Interviewer: The target is a peptidase S24/S26A/S26B/S26C domain-containing protein: MDSRILKVKIKGDSMWPTFNDGDVITCEHYDGQSVSVGDLVVFAHPFKSDVTCVKRVKSLTEKGYFVEGDNPDPLASEDSHNFGPVSKDAISAFKKE

The starting nanobody, numbered sequentially along its chain, is: QVQLVESGGGLAKPGGSLRLSCVATGTDVSDNDTGWYRQAPGKDRELVAEITYDGSIDYADSVKGRFTISRDDAKNAVYLQMSDLKSEDTAVYYCNIHNIIPAGSPLRNSYYWGQGTRVTVSS

Predicted complex (target, then binder):
């Protein structure tokens, strides 16, 4: 068992078709590691600090990671088009893809 | 507040049996991965057995066929039935919950540990 592991259960369709509702993903605890485009990040929603989100990094910006869900339906979830780039300070975990 | 309380440890002779119990409060064992770890003097903590949220079970090679993990959702408890005990099984046994965080919920600790229960196997 490694305390650097964080497990998150997907809720809803935001990561469809990659992950379905109820799927559990295993992530590494974020401690400043290099995160690249295509990786998953687990983070606190920028405007709703009690909401844990899982999204895919689509680009890197000076203000953080621009993230989107995998589901092509724009109504499937909020992403960086709604709340902007995710600050590195908000990231709890990541998964290299 | 999550708490895990182990019991059932003690002294056993080689070939004997013990049953460890772990009762959880503050979280449901059925929603998470749960398991037993052990730590012998001078060694690193190692996985003994794990039962995942979906019911899959995994055992360390050294205990396969001798130990059985089970879960009682109604009692919110996890058990380790230890049979054919060997001196190499001497250790402190820890109950563990690896928390599975639902997206949309507040972030929580990834792991919870019990205080440990000592098992000694000697002639």
């Amino acid at each position: 068992m490694d305390s650097r592991i964080l497990k998150v259960k997907i809720k809803g369709d935001s990561m469809w078709p990659t992950f379905n509702d109820g799927d559990v993903i295993t992530c590494e605890h974020y401690d400043g590691q290099s995160v690249s485009v295509g990786d998953l990040v687990v983070f606190a929603h920028p405007f709703k600090s009690d909401v844990t989100c899982v999204k895919r990094v689509k680009s890197l910006t000076e203000k953080g990671y621009f993230v989107e869900g995998d589901n092509p339906d724009p109504l499937a979830s909020e992403d960086s088009h709604n709340f902007g780039p995710v600050s590195k300070d908000a990231i709890s975990a990541f998964k290299k893809e | 507040q999550v708490q895990l309380v182990e019991s059932g440890g003690g002294l056993a002779k080689p070939g004997g049996s013990l049953r460890l119990s772990c009762v959880a409060t503050g979280t449901d064992v059925s929603d998470n991965d749960t398991g037993w770890y052990r730590q012998a003097p001078g060694k690193d903590r190692e996985l003994v057995a794990e039962i995942t949220y979906d019911g899959s079970i995994d055992y360390a090679d050294s205990v396969k066929g001798r130990f059985t993990i089970s879960r009682d959702d109604a009692k919110n408890a996890v058990y380790l039935q230890m049979s054919d005990l060997k001196s190499e099984d001497t250790a402190v046994y820890y109950c563990n919950i690896h928390n599975i965080i639902p997206a949309g919920s507040p972030l929580r600790n990834s792991y919870y540990w019990g205080q440990g229960t000592r098992v000694t196997v000697s002639s």

Designer: All structures and binding outcomes here are computed, not measured.

Interviewer: What do isoleucine 100 to proline and glycine 104 to proline do in the binder's CDR3?

Designer: Ile100 rests against target Lys7, Lys9 and Val24, and Gly104 shares a backbone hydrogen bond with Thr52. Predicted binding is sharply reduced, with no reliable placement. Proline lacks an amide hydrogen and restricts the backbone, which may disrupt the loop's pairing with the target.

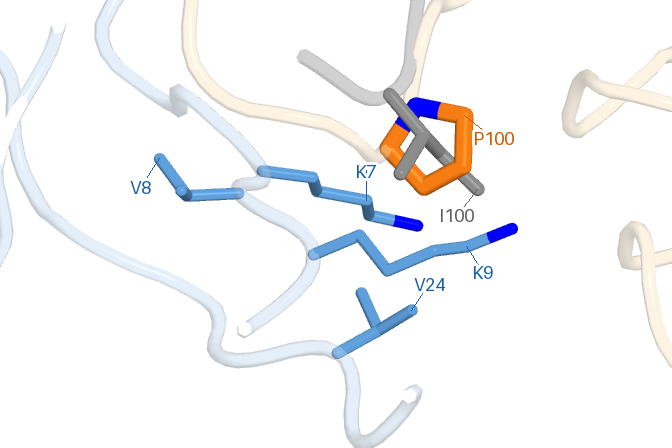
Isoleucine 100 to proline, overlaid on the earlier pose near Lys7, Lys9 and Val24, with the old side chain gray, the new orange and target residues blue. Only one of the repeated predictions is pictured each time, with dashes for its possible hydrogen bonds; the text counts only contacts that most of the models share.

Interviewer: And isoleucine 100 to leucine with serine 110 to aspartate?

Designer: Ile100 has those same neighbors, while Ser110, also in CDR3, hydrogen-bonds to the backbone of target Ile5. The predicted effect is strongly negative. No dependable complex emerges, so altered branching and added charge both remain suspects.

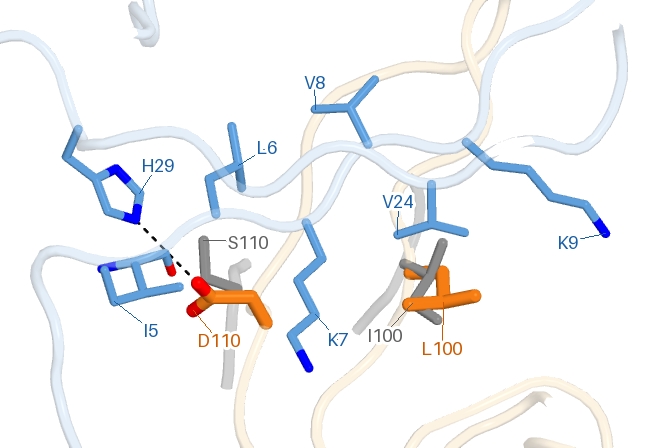
Isoleucine 100 to leucine and serine 110 to aspartate, with target Ile5, Lys7 and Val24.

Interviewer: What about isoleucine 100 to valine and proline 106 to leucine?

Designer: Ile100 covers target Val24 and the two lysines; Pro106, in CDR3, leans on target Asp50. Predicted binding is greatly reduced, and the pose is uncertain. Valine's shorter reach or the loss of proline's rigidity could be responsible.

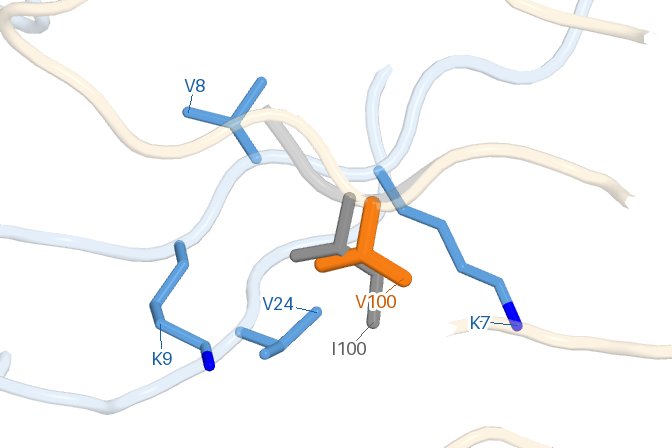
Isoleucine 100 to valine, with target Lys7, Lys9 and Val24.

Interviewer: How do alanine 103 to tyrosine and tyrosine 111 to isoleucine fare?

Designer: Both are in CDR3. Ala103 pairs its backbone with target Lys9 and touches Lys11. Tyr111 lies along target Met1, Asp2 and Ser3, hydrogen-bonding to Asp2's backbone. The round has a large negative predicted effect and yields no trustworthy pose. A ring may be too bulky at 103.

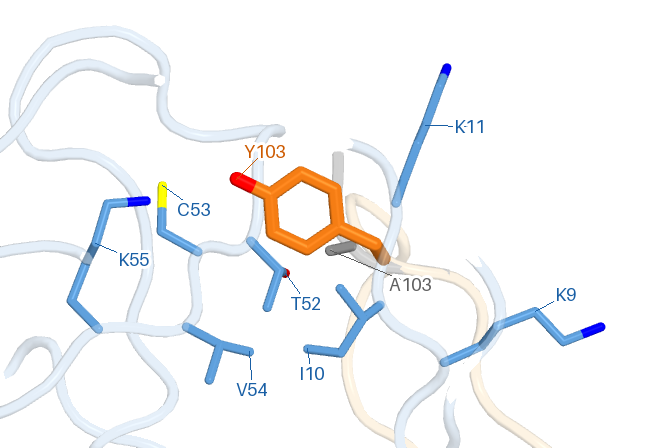
Alanine 103 to tyrosine, with target Lys9, Lys11 and Val54.

Interviewer: Suppose we take aspartate 33 to glutamine and alanine 103 to isoleucine?

Designer: Asp33, in CDR1, forms a salt bridge with target Lys7, and Ala103 meets Lys9 and Lys11. Predicted binding is reduced. Ile103 gains target Ile10 and Val54, but Gln33 offers Lys7 only a hydrogen bond, and binder Pro106 and Trp113 lose their contacts. Giving up the charge pair may outweigh the extra packing.

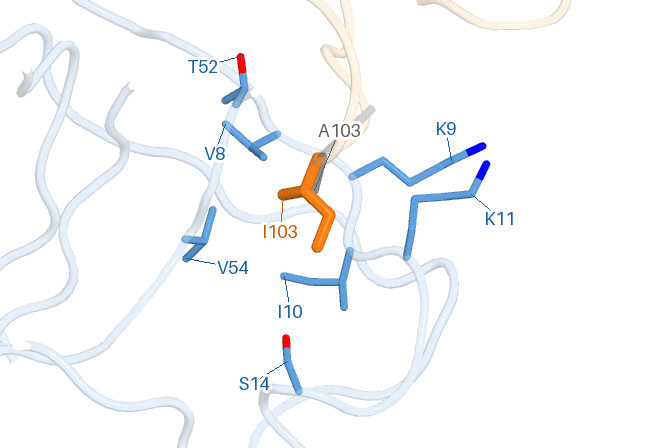
Alanine 103 to isoleucine, with target Ile10, Lys11 and Val54.

Interviewer: What happens with tyrosine 53 to arginine and tyrosine 111 to valine?

Designer: Tyr53, in CDR2, touches target Val24, and Tyr111 lines the target's first three residues. The predicted effect is heavily negative, leaving no credible arrangement. Arginine might be unwelcome near the target's lysines, though either swap could be the cause.

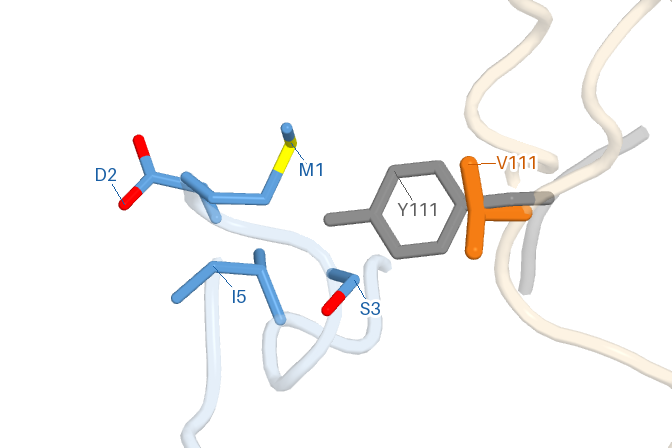
Tyrosine 111 to valine, with target Met1, Asp2 and Ser3.

Interviewer: And glycine 104 to serine plus serine 105 to tyrosine?

Designer: Both original residues hydrogen-bond through their backbones to target Thr52. Predicted binding is much reduced, and the binder cannot be placed with confidence. This stretch of CDR3 may need small residues to approach so closely.

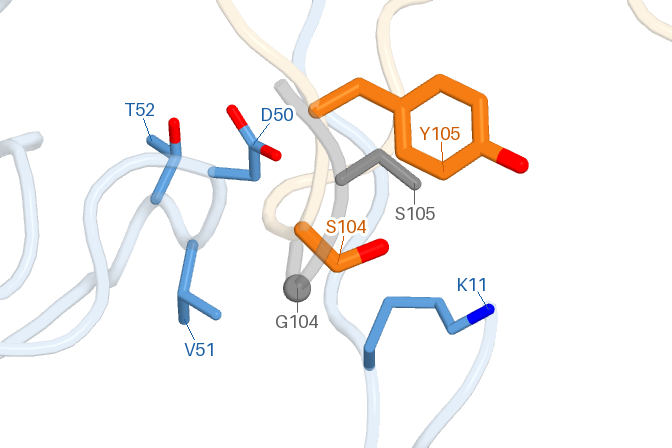
Glycine 104 to serine and serine 105 to tyrosine, with target Asp50, Val51 and Thr52.

Interviewer: What about aspartate 33 to tyrosine and histidine 98 to isoleucine?

Designer: Asp33 pairs with target Lys7. His98, in CDR3, touches Lys7 and Ile5 and hydrogen-bonds to Ile5's backbone. Here the predicted effect is negative. Both replacements simply rest against Lys7, so the missing salt bridge and hydrogen bond are plausible costs.

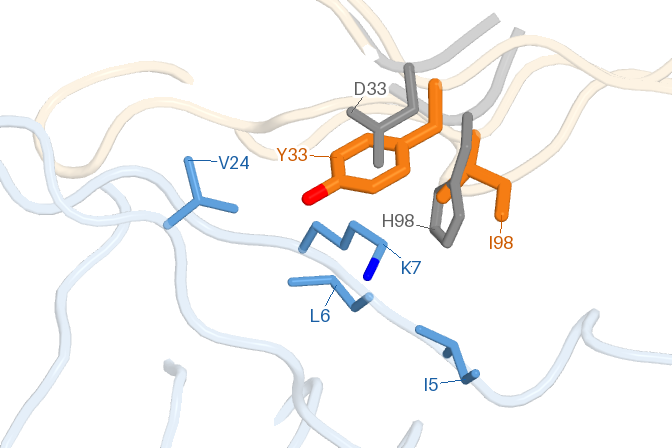
Histidine 98 to isoleucine and aspartate 33 to tyrosine, with target Ile5 and Lys7.

Interviewer: How about tyrosine 53 to asparagine and tyrosine 111 to serine?

Designer: The rings contact target Val24 and Met1 through Ser3, respectively. Predicted binding is reduced against the baseline, still the starting design. Asn53 only grazes target Lys9, and Ser111 has no lasting partner. Uncovering hydrophobic Val24 may contribute.

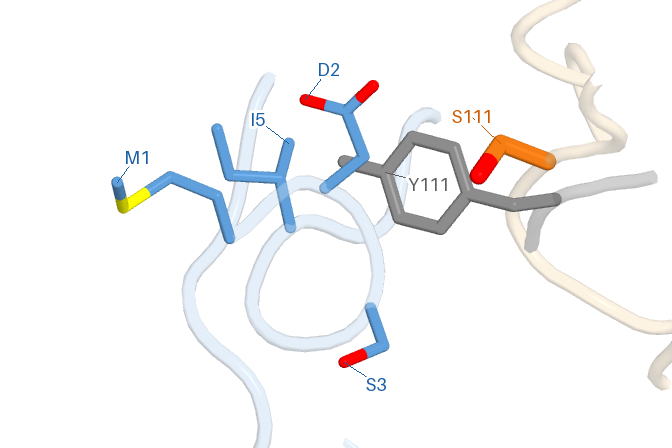
Tyrosine 111 to serine, with target Met1, Asp2 and Ser3.

Interviewer: What comes of histidine 98 to phenylalanine and asparagine 99 to leucine?

Designer: His98 engages target Ile5 and Lys7, while neighboring Asn99 only brushes Lys7. Predicted binding is improved, and both swaps enter the baseline. Phe98 gives up the hydrogen bond but spans target Met1, Ile5 and Lys7, whose hydrocarbon portions probably suit a nonpolar ring. Leu99 remains marginal at the interface, yet could help by shaping the loop.

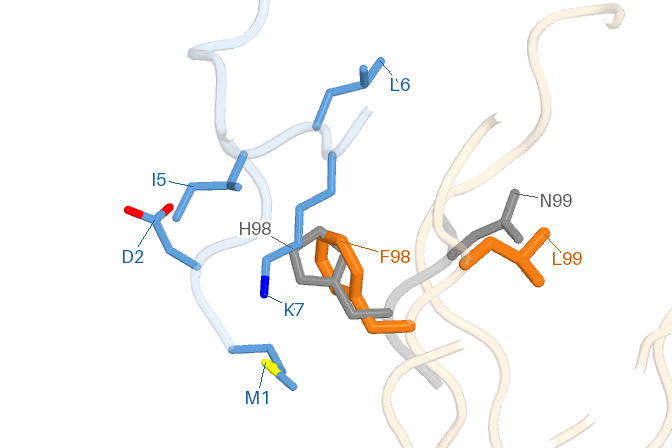
Histidine 98 to phenylalanine and asparagine 99 to leucine, with target Met1, Ile5 and Lys7.

Interviewer: From there, phenylalanine 98 to arginine and proline 106 to glycine?

Designer: Phe98 covers that patch, and Pro106 touches target Asp50. The predicted effect is negative. Arg98 loses Met1 and brings positive charge near Lys7, which probably repels it. Gly106 gains a backbone hydrogen bond to Asp50 but may loosen the loop.

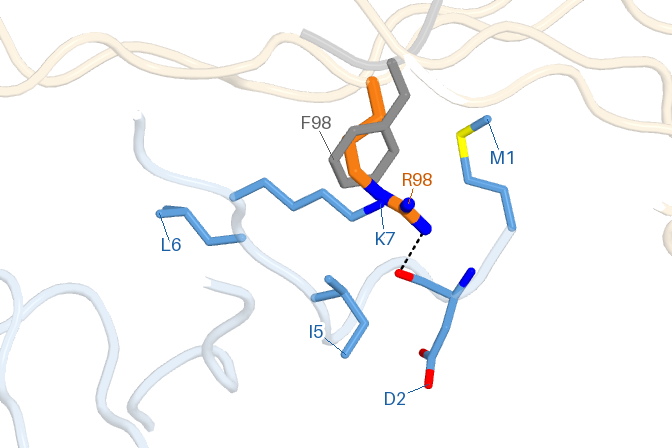
Phenylalanine 98 to arginine, with target Met1, Ile5 and Lys7.

Interviewer: And phenylalanine 98 to tyrosine with leucine 107 to isoleucine?

Designer: Phe98 spans target Met1, Ile5 and Lys7. Leu107, in CDR3, touches target Leu6 and hydrogen-bonds through its backbone to Thr52. Predicted binding is markedly reduced. Tyr98 retains only Met1, perhaps because its hydroxyl fits poorly. Ile107 keeps the hydrogen bond but trades Leu6 for packing against Thr52 and Ser92.

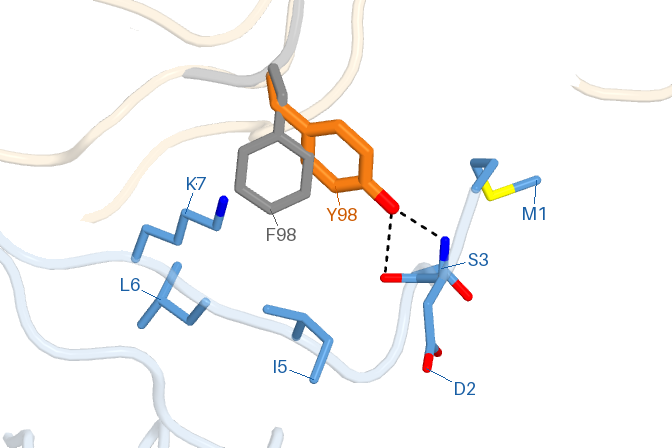
Phenylalanine 98 to tyrosine, with target Met1, Ile5 and Lys7.

Interviewer: What do proline 102 to serine and serine 110 to asparagine do?

Designer: In this baseline, Pro102 of CDR3 skims target Lys9, and Ser110 skims Ile5 and Leu6. The predicted effect is negative. Asn110 hydrogen-bonds to Ile5's backbone and Ser102 makes only faint contacts, so the contacts don't explain the drop.

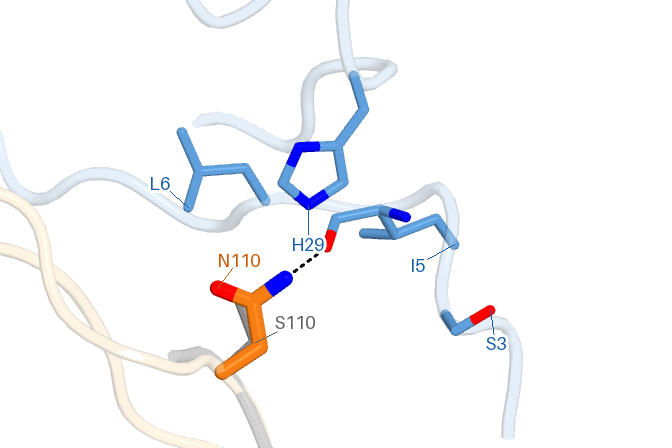
Serine 110 to asparagine, with target Ile5 and Leu6.

Interviewer: What about isoleucine 100 to methionine and isoleucine 101 to leucine?

Designer: Ile100 sits against target Lys7, Lys9 and Val24, and Ile101 pairs its backbone with both lysines. Predicted binding is severely reduced, with no convincing pose. Isoleucine's branching near the backbone favors an extended strand, which these replacements may support less well.

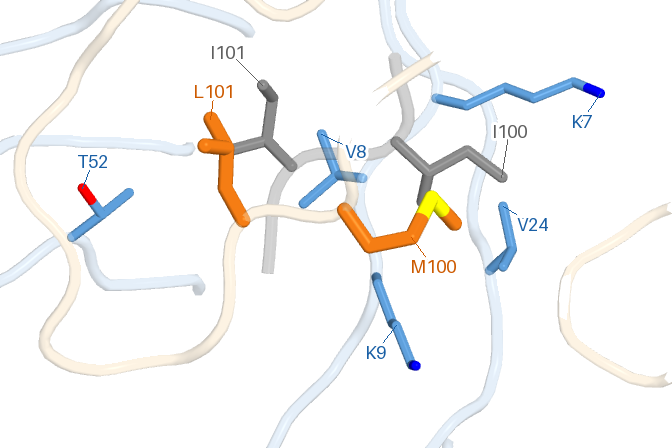
Isoleucine 100 to methionine and isoleucine 101 to leucine, with target Lys7, Lys9 and Val24.

Interviewer: And alanine 103 to valine with tyrosine 111 to asparagine?

Designer: Ala103 meets target Lys9 and Lys11; Tyr111 contacts Met1 through Ser3. The predicted effect is positive, so both are carried forward. Val103 keeps the Lys9 backbone bond and adds target Ile10 and Val54. Asn111 hardly reaches Met1, but binder framework Tyr37 now hydrogen-bonds to Met1's backbone. The added hydrophobic packing may help, although isoleucine made the same contacts in a losing pair, and neither swap is isolated.

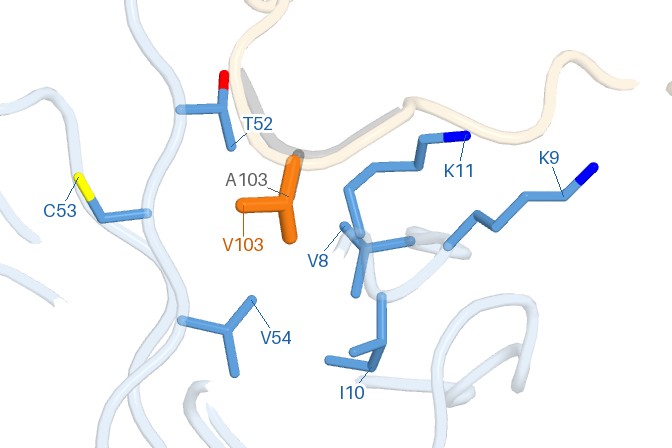
Alanine 103 to valine, with target Ile10, Lys11 and Val54.

Interviewer: How do aspartate 33 to leucine and serine 110 to glutamine fare?

Designer: Asp33 holds the salt bridge to target Lys7, and Ser110 lightly touches Ile5 and Leu6. Predicted binding is greatly reduced. Leu33 contacts target Met1 and Lys7, while Gln110 contacts Leu6 and hydrogen-bonds to Lys7's backbone. These additions apparently cannot replace the charge pair.

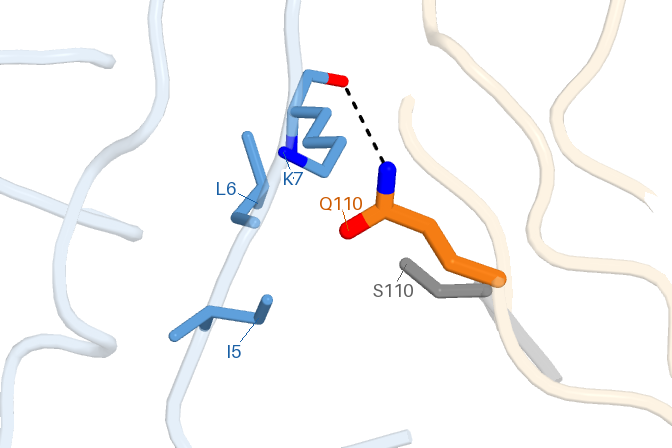
Serine 110 to glutamine, with target Ile5, Leu6 and Lys7.

Interviewer: What about proline 102 to asparagine and glycine 104 to valine?

Designer: Pro102 now rests on target Lys11, and Gly104 bonds to Thr52's backbone. The predicted effect is strongly negative, and no reliable complex forms in the model. As with proline and serine at 104, the loop may miss glycine's conformational freedom.

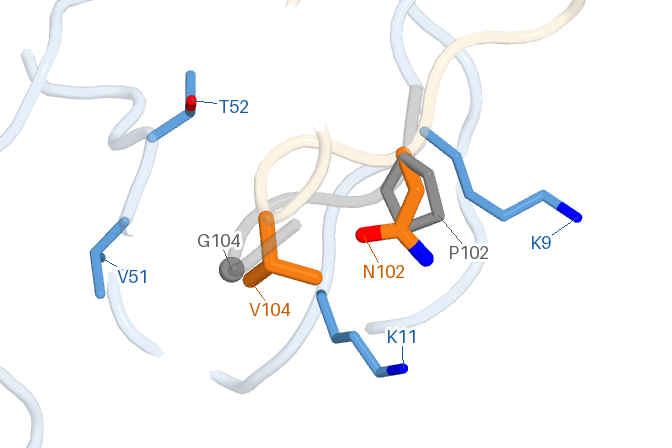
Glycine 104 to valine and proline 102 to asparagine, with target Lys11 and Thr52.

Interviewer: And phenylalanine 98 to isoleucine with isoleucine 100 to phenylalanine?

Designer: Phe98 covers target Met1, Ile5 and Lys7; Ile100 covers Lys7, Val8, Lys9 and Val24. Predicted binding is far reduced. Ile98 loses Met1, Phe100 loses Val8 and Lys9, and binder Tyr37's hydrogen bond disappears, though binder Glu50 gains a salt bridge to Lys7. Shape seems to matter beyond hydrophobicity.

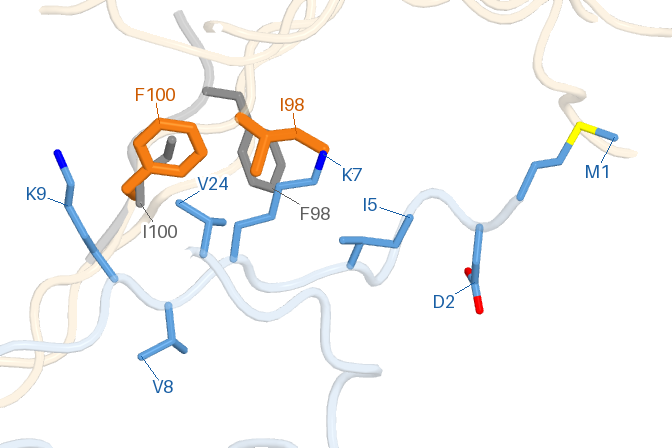
Isoleucine 100 to phenylalanine and phenylalanine 98 to isoleucine, with target Met1, Lys7, Lys9 and Val24.

Interviewer: Which design comes out best?

Designer: The one carrying Phe98, Leu99, Val103 and Asn111. Its predicted binding is greatly improved over the start, with moderate confidence in the interface: QVQLVESGGGLAKPGGSLRLSCVATGTDVSDNDTGWYRQAPGKDRELVAEITYDGSIDYADSVKGRFTISRDDAKNAVYLQMSDLKSEDTAVYYCNIFLIIPVGSPLRNSNYWGQGTRVTVSS

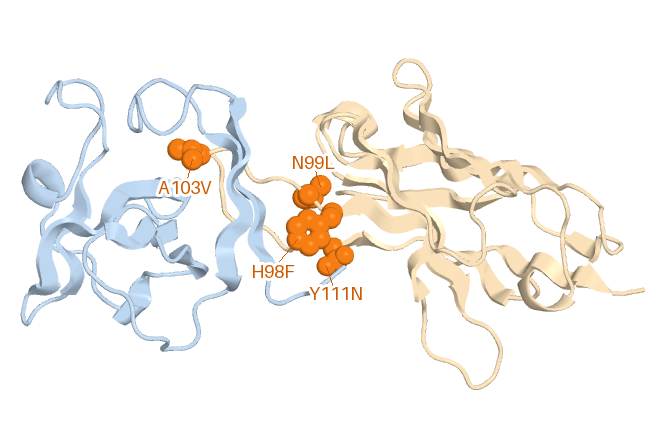
The final complex, with the target pale blue, the binder pale orange and the changed side chains as orange spheres.

Interviewer: So what does this target want from a binder?

Designer: The predictions favor a CDR3 that pairs its backbone with target Lys7 and Lys9 through positions 101 and 103, and with Thr52 through 104, 105 and 107. Around that, they favor phenylalanine at 98 over target Met1, Ile5 and Lys7, isoleucine at 100 and tyrosine at 53 against Val24, and a compact hydrophobe at 103 toward Ile10 and Val54. Aspartate at 33 complements Lys7, while 111 can do without its ring.

They disfavor positive charge near Lys7, removing that salt bridge, reshaping Ile100, and replacing Gly104 or the prolines at 102 and 106. Because every swap comes with a partner, these preferences for individual positions remain inferences.